The target is a thioredoxin-dependent peroxiredoxin from an unclassified Peniophora fungus, and the binder is a small helical protein of 93 residues. The site poses a mixed chemical problem. Much of it is a greasy loop of leucine and methionine, which offers little to hydrogen-bond with. Around that loop lie two tyrosines, a few small polar residues and one arginine, whose positive charge calls for a partner. A good binder must cover the grease without leaving the polar groups unanswered. Every structure here is a model, and every effect on binding is a computed interface score rather than a laboratory measurement.

Target sequence: MPHPLLNKPAPTITCPNADGEDFTFTPGASGKPAVVFFVPSVGTYGCSREMCGFRDQLVDGSAFSDKAVDLIGLGPNPVKDIKTWVTDNNINYTVLSDEKGEARKAFQCGKGLMGLSEGRISFVIDNKGIVRDVMDSVINYNGHVKFALKTIEKLNGESKPVAEATPTTTAPPAEPTPSS

Starting binder sequence: SRARRRQRRILRRLFRAARKFEDLGVDQEKVDKFLEKVEEKIENGDFDEEDMANALIEFAELMAQGAESPRGKRRYKELRDEAIELLREIERR

Predicted starting complex, target first:
């Protein structure tokens, strides 16, 4: 069953950042596509693999660079826990605390592990703020980075062919996809 | 298979830990239902070995984070680490 936000405007997010300051993000308002991803709990094994994977893909001049894409991660953890983890792992993108669950509710995020955990869900949103694809899988944490990169490349091909650009995001896997 | 036997052993240990180290932050009815569903899949053989290992990892991690006692937290981390080792063995095949 497709996600209810597919092909619809993504909600605006207001959540504290790692410094405890309210951060408001409206997908598409910058004129760039966005990747908004939710993790079940920052600091766990799967979340760490996923979030560090996103960190490793933010390369200047690439299709996934800070100038090309807005990348926002969200976890249900308190600000202090997020601050500690992002600092210890040199995270180079915004991670927000959705402790009250308001962003998860607005994005209509399901739960994982038969309702035991918050979900692992990634949204790729175009430069007009429309959700173009969604990946929902708690157990396939390695797949979310690949999903985001592939979908962003697809969106970039729609707006303007960039024939000489070759993204370096083709997966030499440090880890195989854990599902199958 | 060998992986199935190890997953069954990890699962039984998770059942015992969940009953021994009750956690106020986790709905015990949902825990029981999840573990019973995993048990059903293992007994029927209706599962992918990597997916099952990942499910055991995620569950053990969730329980470790929610555990109130240091002994419970350590036990869930041990079981998480056993499931991670199993995943790595499966991936090397």
């Amino acid at each position: 069953m497709p996600h209810p936000l597919l092909n619809k405007p993504a909600p605006t997010i207001t959540c504290p950042n790692a410094d405890g300051e309210d951060f408001t993000f409206t997908p598409g308002a910058s004129g760039k596509p966005a990747v908004v991803f939710f993790v079940p709990s920052v600091g766990t094994y799967g979340c760490s693999r996923e979030m560090c994977g996103f960190r490793d893909q933010l390369v200047d001049g690439s299709a996934f660079s800070d100038k090309a894409v807005d990348l926002i991660g969200l976890g249900p953890n308190p600000v202090k826990d997020i601050k500690t983890w992002v600092t210890d792992n040199n995270i180079n993108y915004t991670v927000l605390s959705d402790e009250k669950g308001e962003a998860r509710k607005a994005f209509q995020c399901g739960k994982g592990l038969m309702g035991l955990s918050e979900g692992r869900i990634s949204f790729v949103i175009d430069n007009k703020g429309i959700v173009r694809d969604v990946m929902d899988s708690v157990i396939n944490y390695n797949g979310h980075v690949k999903f985001a990169l592939k979908t962003i490349e697809k969106l970039n091909g729609e707006s303007k062919p960039v024939a000489e650009a070759t993204p370096t995001t083709t997966a030499p896997p440090a880890e195989p996809t854990p599902s199958s | 298979s060998r992986a199935r036997r190890r997953q069954r052993r990890i699962l039984r240990r998770l059942f015992r830990a969940a009953r021994k180290f009750e956690d106020l932050g986790v709905d015990q009815e949902k825990v029981d239902k999840f573990l019973e569903k995993v048990e059903e899949k293992i007994e029927n053989g209706d599962f992918d070995e990597e997916d099952m290992a990942n499910a055991l990892i995620e569950f053990a991690e969730l329980m470790a984070q929610g555990a109130e006692s240091p002994r419970g937290k350590r036990r869930y981390k041990e079981l998480r680490d056993e499931a991670i080792e199993l995943l790595r063995e499966i991936e090397r095949r």

Residues are numbered along each chain. In the starting model, the binder's helices 2 and 3 did most of the work. F34 and its neighbors covered the target's L113, M114 and L116, while E58 paired with R120. This was the first template, and an edit was carried forward only if it was predicted to improve on the template of the moment.

## Trial 1: F34H + E49T + I84A

Following F34H + E49T + I84A, this binder was predicted to bind the target far less tightly, so the template stayed. F34, on helix 2, had rested against the target's L113, M114 and L116, and I84, on helix 4, against Y45. E49 had no lasting contact. The variant's model was too uncertain to read new contacts from. Histidine is more polar than phenylalanine and alanine smaller than isoleucine, so lost greasy contact may have contributed, but the three effects cannot be separated.

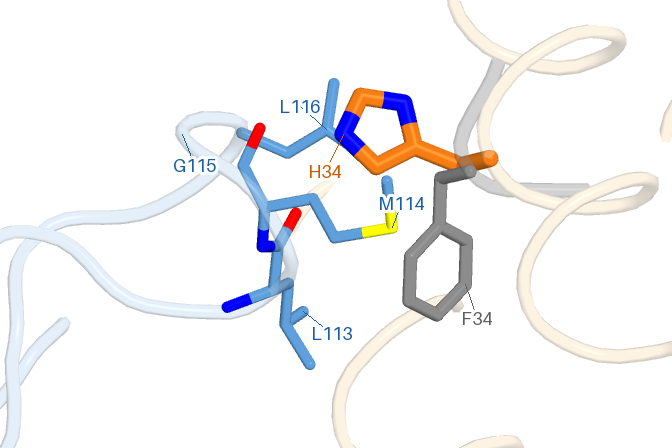
Close-up of F34H laid onto the earlier pose, with the old side chain in gray, the new one in orange and the target's L113, M114, G115 and L116 in blue. In every panel, a dashed line is a polar contact in that particular model; the text goes by what most predictions agree on, which may be fewer bonds.

## Trial 2: M52L

Predicted affinity for the M52L variant went down, a plain loss, and the edit was dropped. Position 52 is on helix 3, and neither methionine nor leucine there made a steady contact with the target. Elsewhere, the binder's L87 gained contact with Y45, while E58 lost its contact with Y141. These shifts do not clearly explain the result.

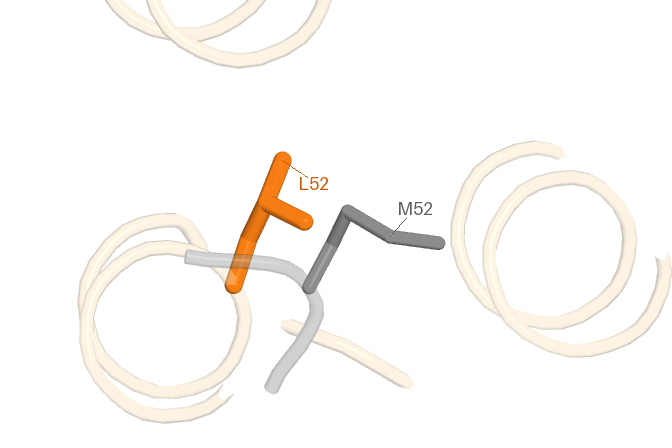
Close-up of M52L, with no target residue close enough to be drawn.

## Trial 3: K30Q + E58F + E91D

Once K30Q + E58F + E91D was introduced, the predicted interaction between binder and target weakened greatly, and the template was kept. K30, on helix 2, had lain against L116. E58, on helix 3, had touched L113, V138 and Y141 and formed a salt bridge with R120. E91, on helix 4, had no steady contact. The new contacts could not be read with confidence. Phenylalanine has no charge to offer R120, which may be part of the trouble, though the trial does not isolate it.

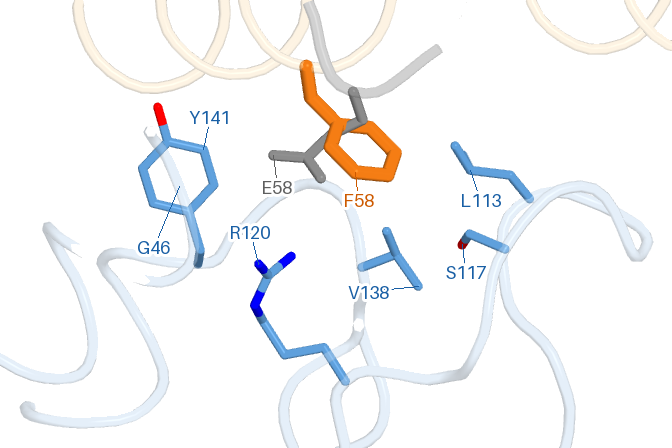
Close-up of E58F, with the target's G46, L113, S117, R120, V138 and Y141.

## Trial 4: E61R

By the model's estimate, E61R appeared to compromise binding severely, so the template did not change. E61, on helix 3, had sat against the target's T44, and its side chain had hydrogen-bonded to the backbone of Y45. No reliable arrangement emerged for the arginine. The edit reversed the side chain's charge, and the likeliest reading is that the site had relied on glutamate's acidic group.

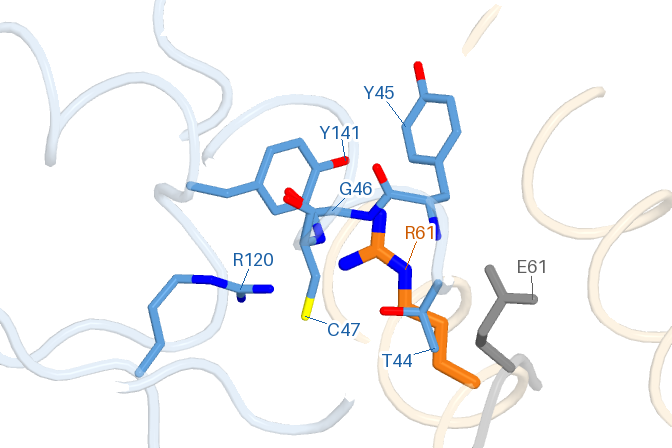
Close-up of E61R laid onto the earlier pose, with the target's T44, Y45, G46, C47, R120 and Y141.

## Trial 5: F34Y + E50K + E58K

Following F34Y + E50K + E58K, this binder was expected to bind the target far less tightly, and the template remained in place. F34 had covered L113, M114 and L116; E58 had touched L113, V138 and Y141 and paired with R120; E50, on helix 3, had no steady contact. The variant's contacts were left unresolved. Lysine carries the same charge as R120, so repulsion probably replaced attraction there, but F34Y may also have done harm.

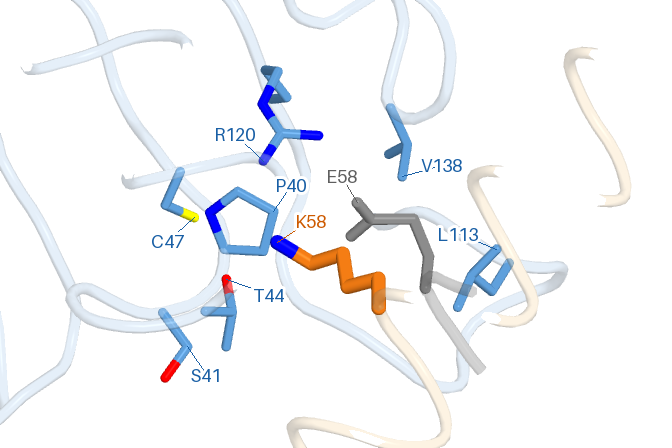
Close-up of E58K laid onto the earlier pose, with the target's P40, S41, T44, C47, L113, R120 and V138.

## Trial 6: V31A + E58N + L62M

Predicted affinity for the V31A + E58N + L62M variant went down sharply, and none of the three edits was kept. V31, on helix 2, had only grazed L116. L62, on helix 3, had rested against L116 and S117, and E58 had held its salt bridge with R120. The model gave no trustworthy view of the new contacts. Asparagine is polar but uncharged, so it could not restore that salt bridge, a possible cause that remains tangled with the other two edits.

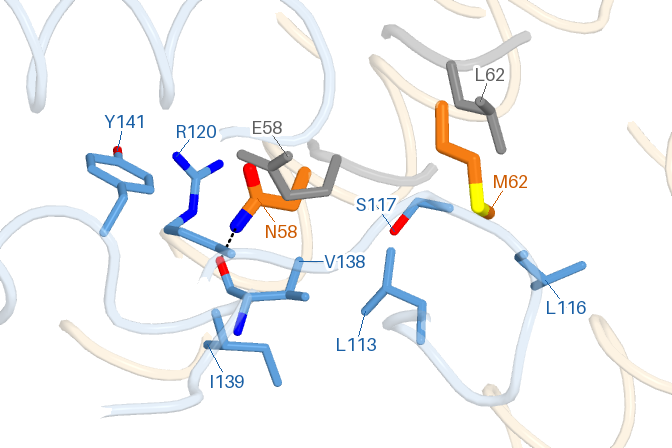
Close-up of E58N and L62M, with the target's L113, L116, S117, R120, V138, I139 and Y141.

## Trial 7: E61A

Once E61A was introduced, the predicted interaction between binder and target weakened greatly, and the template stood. Before the edit, E61 had touched T44 and hydrogen-bonded to the backbone of Y45. What followed could not be modelled with confidence. Alanine brings no repelling charge, but it also has no polar group with which to make that hydrogen bond. Read beside E61R, this suggests that losing the glutamate was itself costly.

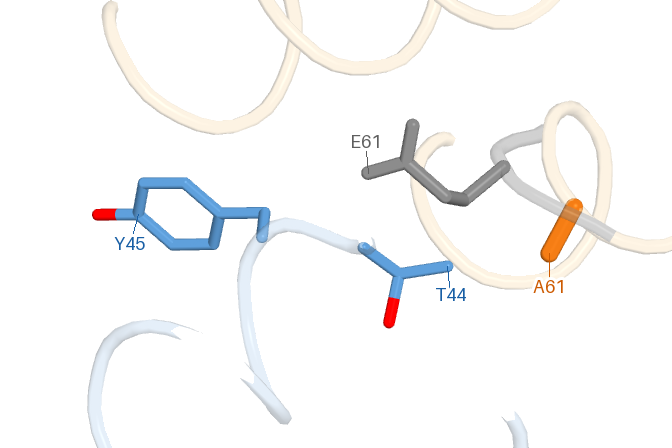
Close-up of E61A laid onto the earlier pose, with the target's T44 and Y45.

## Trial 8: A55M

By the model's estimate, A55M appeared to boost binding, a plain gain, and this variant became the new template. Position 55 is on helix 3. The original alanine had only brushed I139, whereas the methionine settled against it. E58 lost its contact with Y141 in the new model. The likely benefit is that a longer, greasy side chain covered more of a greasy target residue.

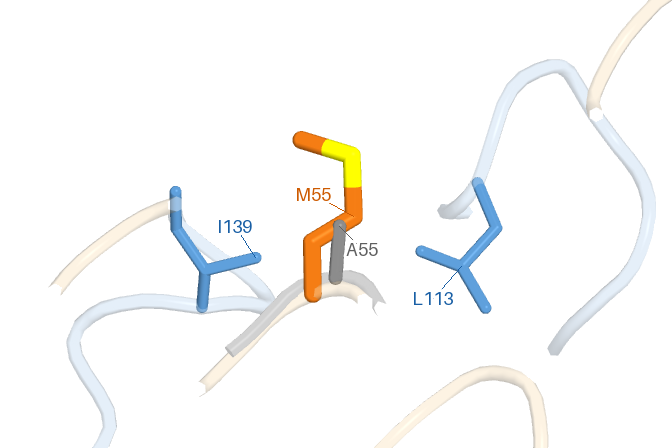
Close-up of A55M, with the target's L113 and I139.

## Trial 9: K30I + F34G + Q65D

Following K30I + F34G + Q65D, this binder was predicted to bind the target far less tightly, so the template, now carrying M55, was retained. K30 had made slight contact with L116, F34 had covered L113, M114 and L116, and Q65, on helix 3, had hydrogen-bonded to S41. None of the replacements could be placed reliably. Glycine has no side chain to cover the greasy loop, a probable contributor, although the other edits may have added to the loss.

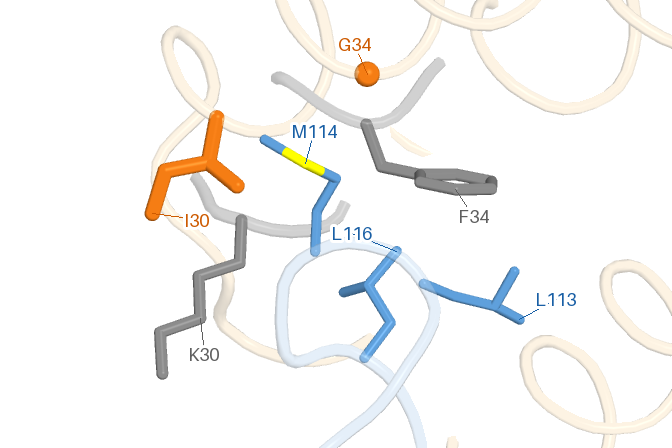
Close-up of F34G and K30I, with the target's L113, M114 and L116.

## Trial 10: N54D

Predicted affinity for the N54D variant went down sharply, and the edit was not carried forward. N54, on helix 3, had touched I139 and Y141, with hydrogen bonds to Y141 and to the backbone of I139. The aspartate's contacts could not be determined. The two side chains are close in size, but aspartate swaps a neutral amide for a negative charge, and that change probably suited this spot poorly.

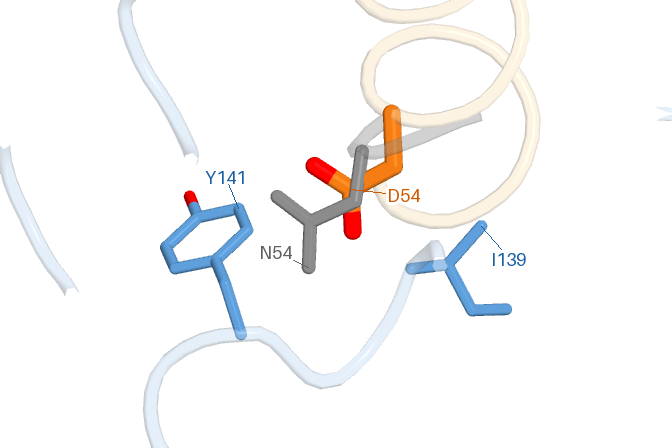
Close-up of N54D laid onto the earlier pose, with the target's I139 and Y141.

## Trial 11: F34M + N54I + M55L

Once F34M + N54I + M55L was introduced, the predicted interaction between binder and target weakened greatly, leaving the template as it was. F34 had covered L113, M114 and L116, N54 had hydrogen-bonded to Y141 and the backbone of I139, and M55 had rested against I139. The new contacts were unclear. An isoleucine side chain cannot hydrogen-bond, which may explain part of the loss, but the trial cannot assign shares.

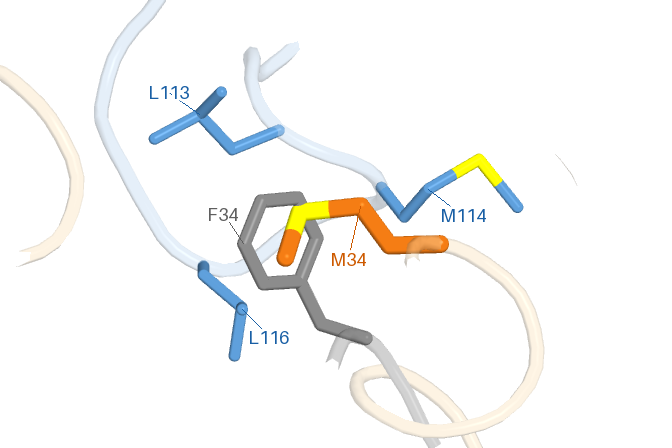
Close-up of F34M, with the target's L113, M114 and L116.

## Trial 12: F15V + K37F + Q65L

By the model's estimate, F15V + K37F + Q65L appeared to boost binding, again a plain gain, and all three edits entered the template. Position 15, on helix 1, had no steady contact before or after. On helix 2, F37 rested against M114 as K37 had. On helix 3, L65 gave up the hydrogen bond to S41 and only skimmed S41 and T44. An aromatic side chain may suit greasy M114 better than a charged one, but the gain belongs to the set.

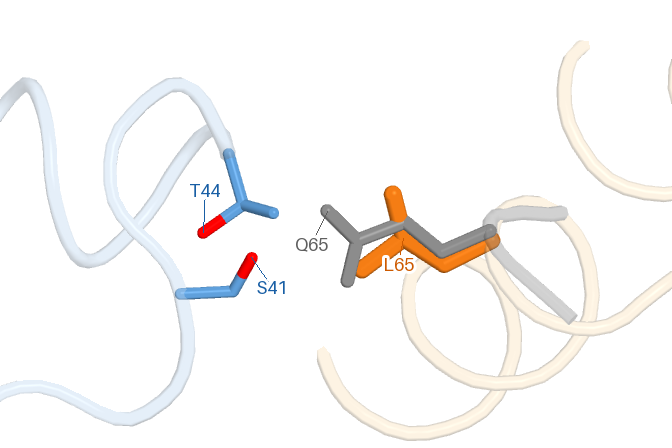
Close-up of Q65L, with the target's S41 and T44.

## Trial 13: V31A

Following V31A, this binder was predicted to bind the target about as tightly as the template, which was therefore kept. Both valine and alanine at position 31 made only glancing contact with L116. That small role probably explains why trimming the side chain mattered little. The model also lost N54's hydrogen bond to the backbone of I139, without a clear change in the prediction.

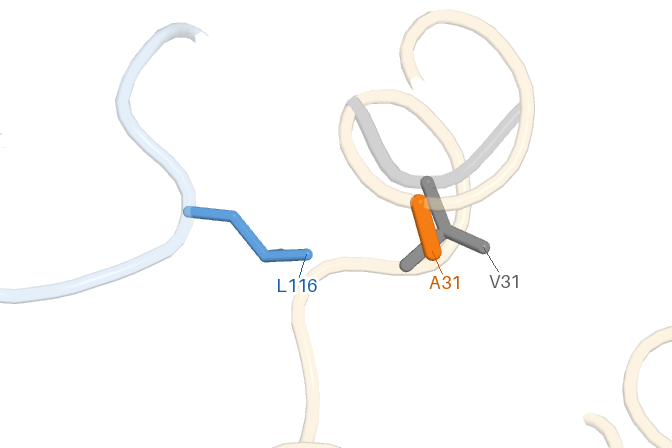
Close-up of V31A, with the target's L116.

## Trial 14: K30M + F34I + E61Q

Predicted affinity for the K30M + F34I + E61Q variant went down sharply, and the template was unchanged. K30 had lain against L116, F34 had covered L113, M114 and L116, and E61 had touched T44 and hydrogen-bonded to the backbone of Y45. No dependable contacts could be read for the replacements. Glutamine stays polar but lacks glutamate's charge, one possible cause among three edits.

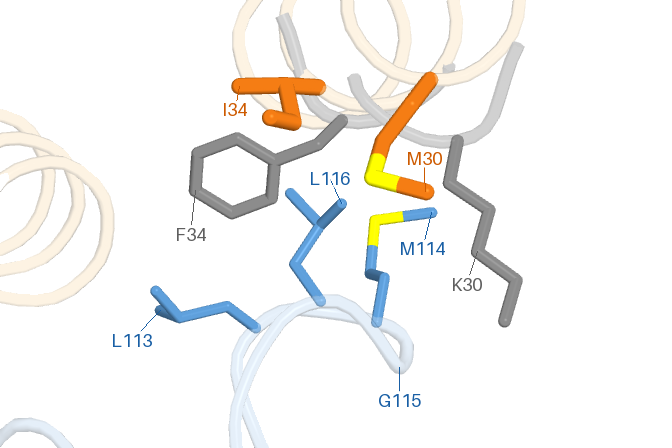
Close-up of F34I and K30M laid onto the earlier pose, with the target's L113, M114, G115 and L116.

## Trial 15: Y76F

Once Y76F was introduced, the predicted interaction persisted essentially unaltered, and the edit was not adopted. Position 76, on helix 4, had no steady contact with the target as tyrosine or as phenylalanine, which fits the flat result. Elsewhere, E58 regained contact with Y141 while K30 lost its contact with L116.

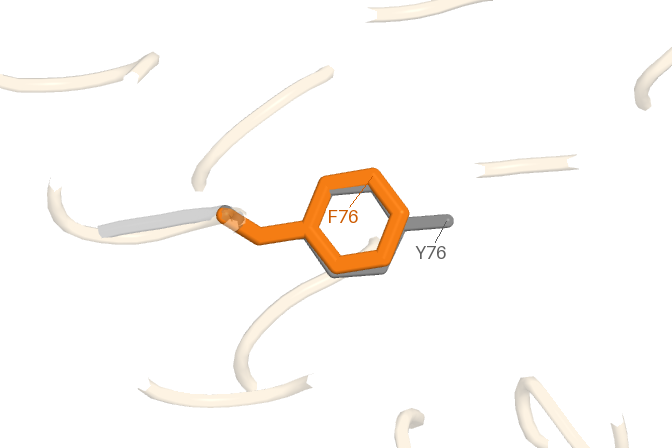
Close-up of Y76F, with the old binder laid onto the new pose and no target residue close enough to be drawn.

## Trial 16: N54E

By the model's estimate, N54E appeared to compromise binding severely, so N54 stayed in the template. This time the new contacts were readable. E54 touched Y141, and hydrogen bonds linked its side chain to the backbone of Y141 and its own backbone to Y141. Its contacts with I139 were gone, as were those of E58 with L113 and L62 with L116. As with N54D, a negative charge replaced a neutral amide, and this probably counted against it.

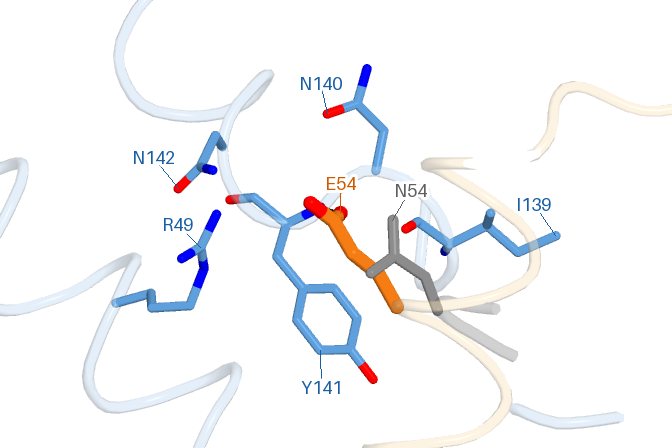
Close-up of N54E, with the target's R49, I139, N140, Y141 and N142.

## Trial 17: I57W + E61Y + I84M

Following I57W + E61Y + I84M, this binder was predicted to bind the target far less tightly, and the template was kept. I57, on helix 3, and I84, on helix 4, had both rested against Y45, beside E61's hydrogen bond to that residue's backbone. The replacements had no clear placement. Tryptophan is much bulkier than isoleucine and may have crowded the site, while E61Y also removed the acidic group, so the blame stays shared.

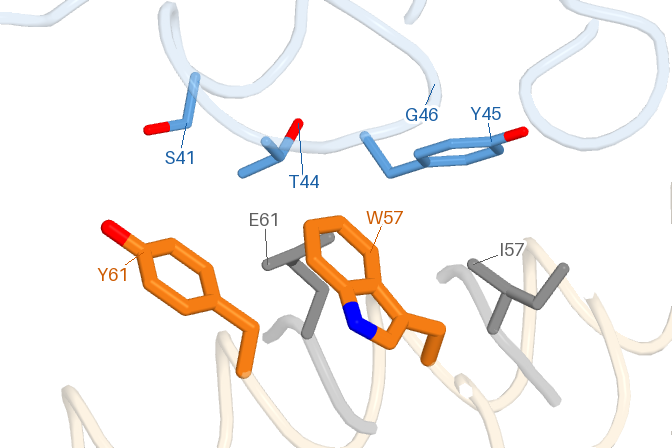
Close-up of I57W and E61Y, with the target's S41, T44, Y45 and G46.

## Trial 18: F34L

Predicted affinity for the F34L variant went down sharply, and F34 was retained. Leucine still reached L113, M114 and L116, the same three residues that phenylalanine had covered, though E58 lost its contact with L113. The list of contacts alone does not account for so large a drop. Leucine is smaller and not aromatic, so it may have filled the space less well.

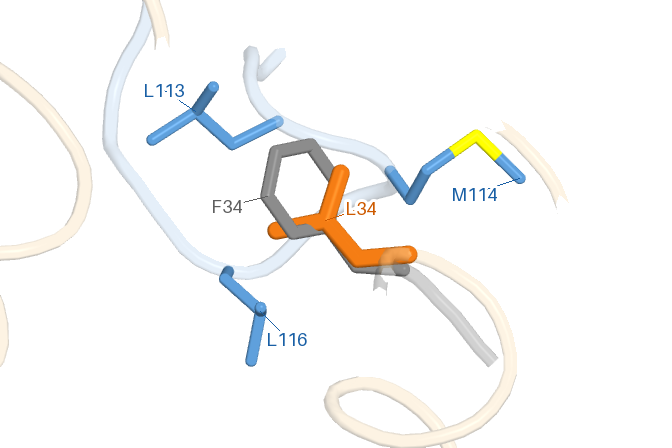
Close-up of F34L, with the target's L113, M114 and L116.

## The finished design

The best design overall was the template from trial 12, which carried A55M, F15V, K37F and Q65L. It was predicted to bind far better than the starting binder.

Final binder sequence: SRARRRQRRILRRLVRAARKFEDLGVDQEKVDKFLEFVEEKIENGDFDEEDMANMLIEFAELMALGAESPRGKRRYKELRDEAIELLREIERR

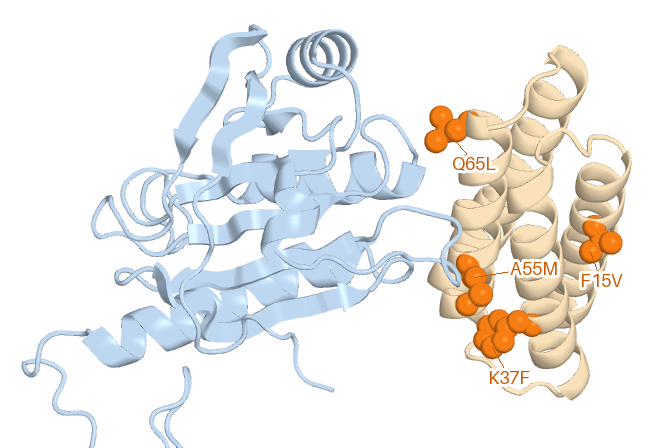
The whole final complex, with the target in pale blue, the binder in pale orange and the side chains that differ from the start as orange spheres.

## What this target wants from a binder

The predictions favor a large aromatic side chain at position 34, facing the target's L113, M114 and L116. Leucine failed there on its own, even with the same contacts. Histidine, tyrosine, glycine, methionine and isoleucine appeared only in losing combinations, so their separate costs are unknown.

They also favor two precise polar residues on helix 3. Position 61 needs glutamate near T44 and Y45, since alanine and arginine each failed alone. Position 54 needs asparagine near I139 and Y141, since aspartate and glutamate each failed alone; a negative charge there is best avoided. Glutamate at 58 is a sensible match for R120, but it was replaced only alongside other edits, so the case for it is weaker.

Greasy reach helps at position 55, where methionine against I139 improved the prediction by itself. Phenylalanine at 37 and leucine at 65 came as part of a successful set, and neither has been shown to help alone. I57 and I84 against Y45, and L62 against L116 and S117, are reasonable to keep, though no trial tested them singly. Position 31 tolerated a smaller side chain and position 76 the loss of a hydroxyl, so both look like freer places to vary. Position 52 calls for more care: it made no steady contact, yet M52L still lowered the prediction.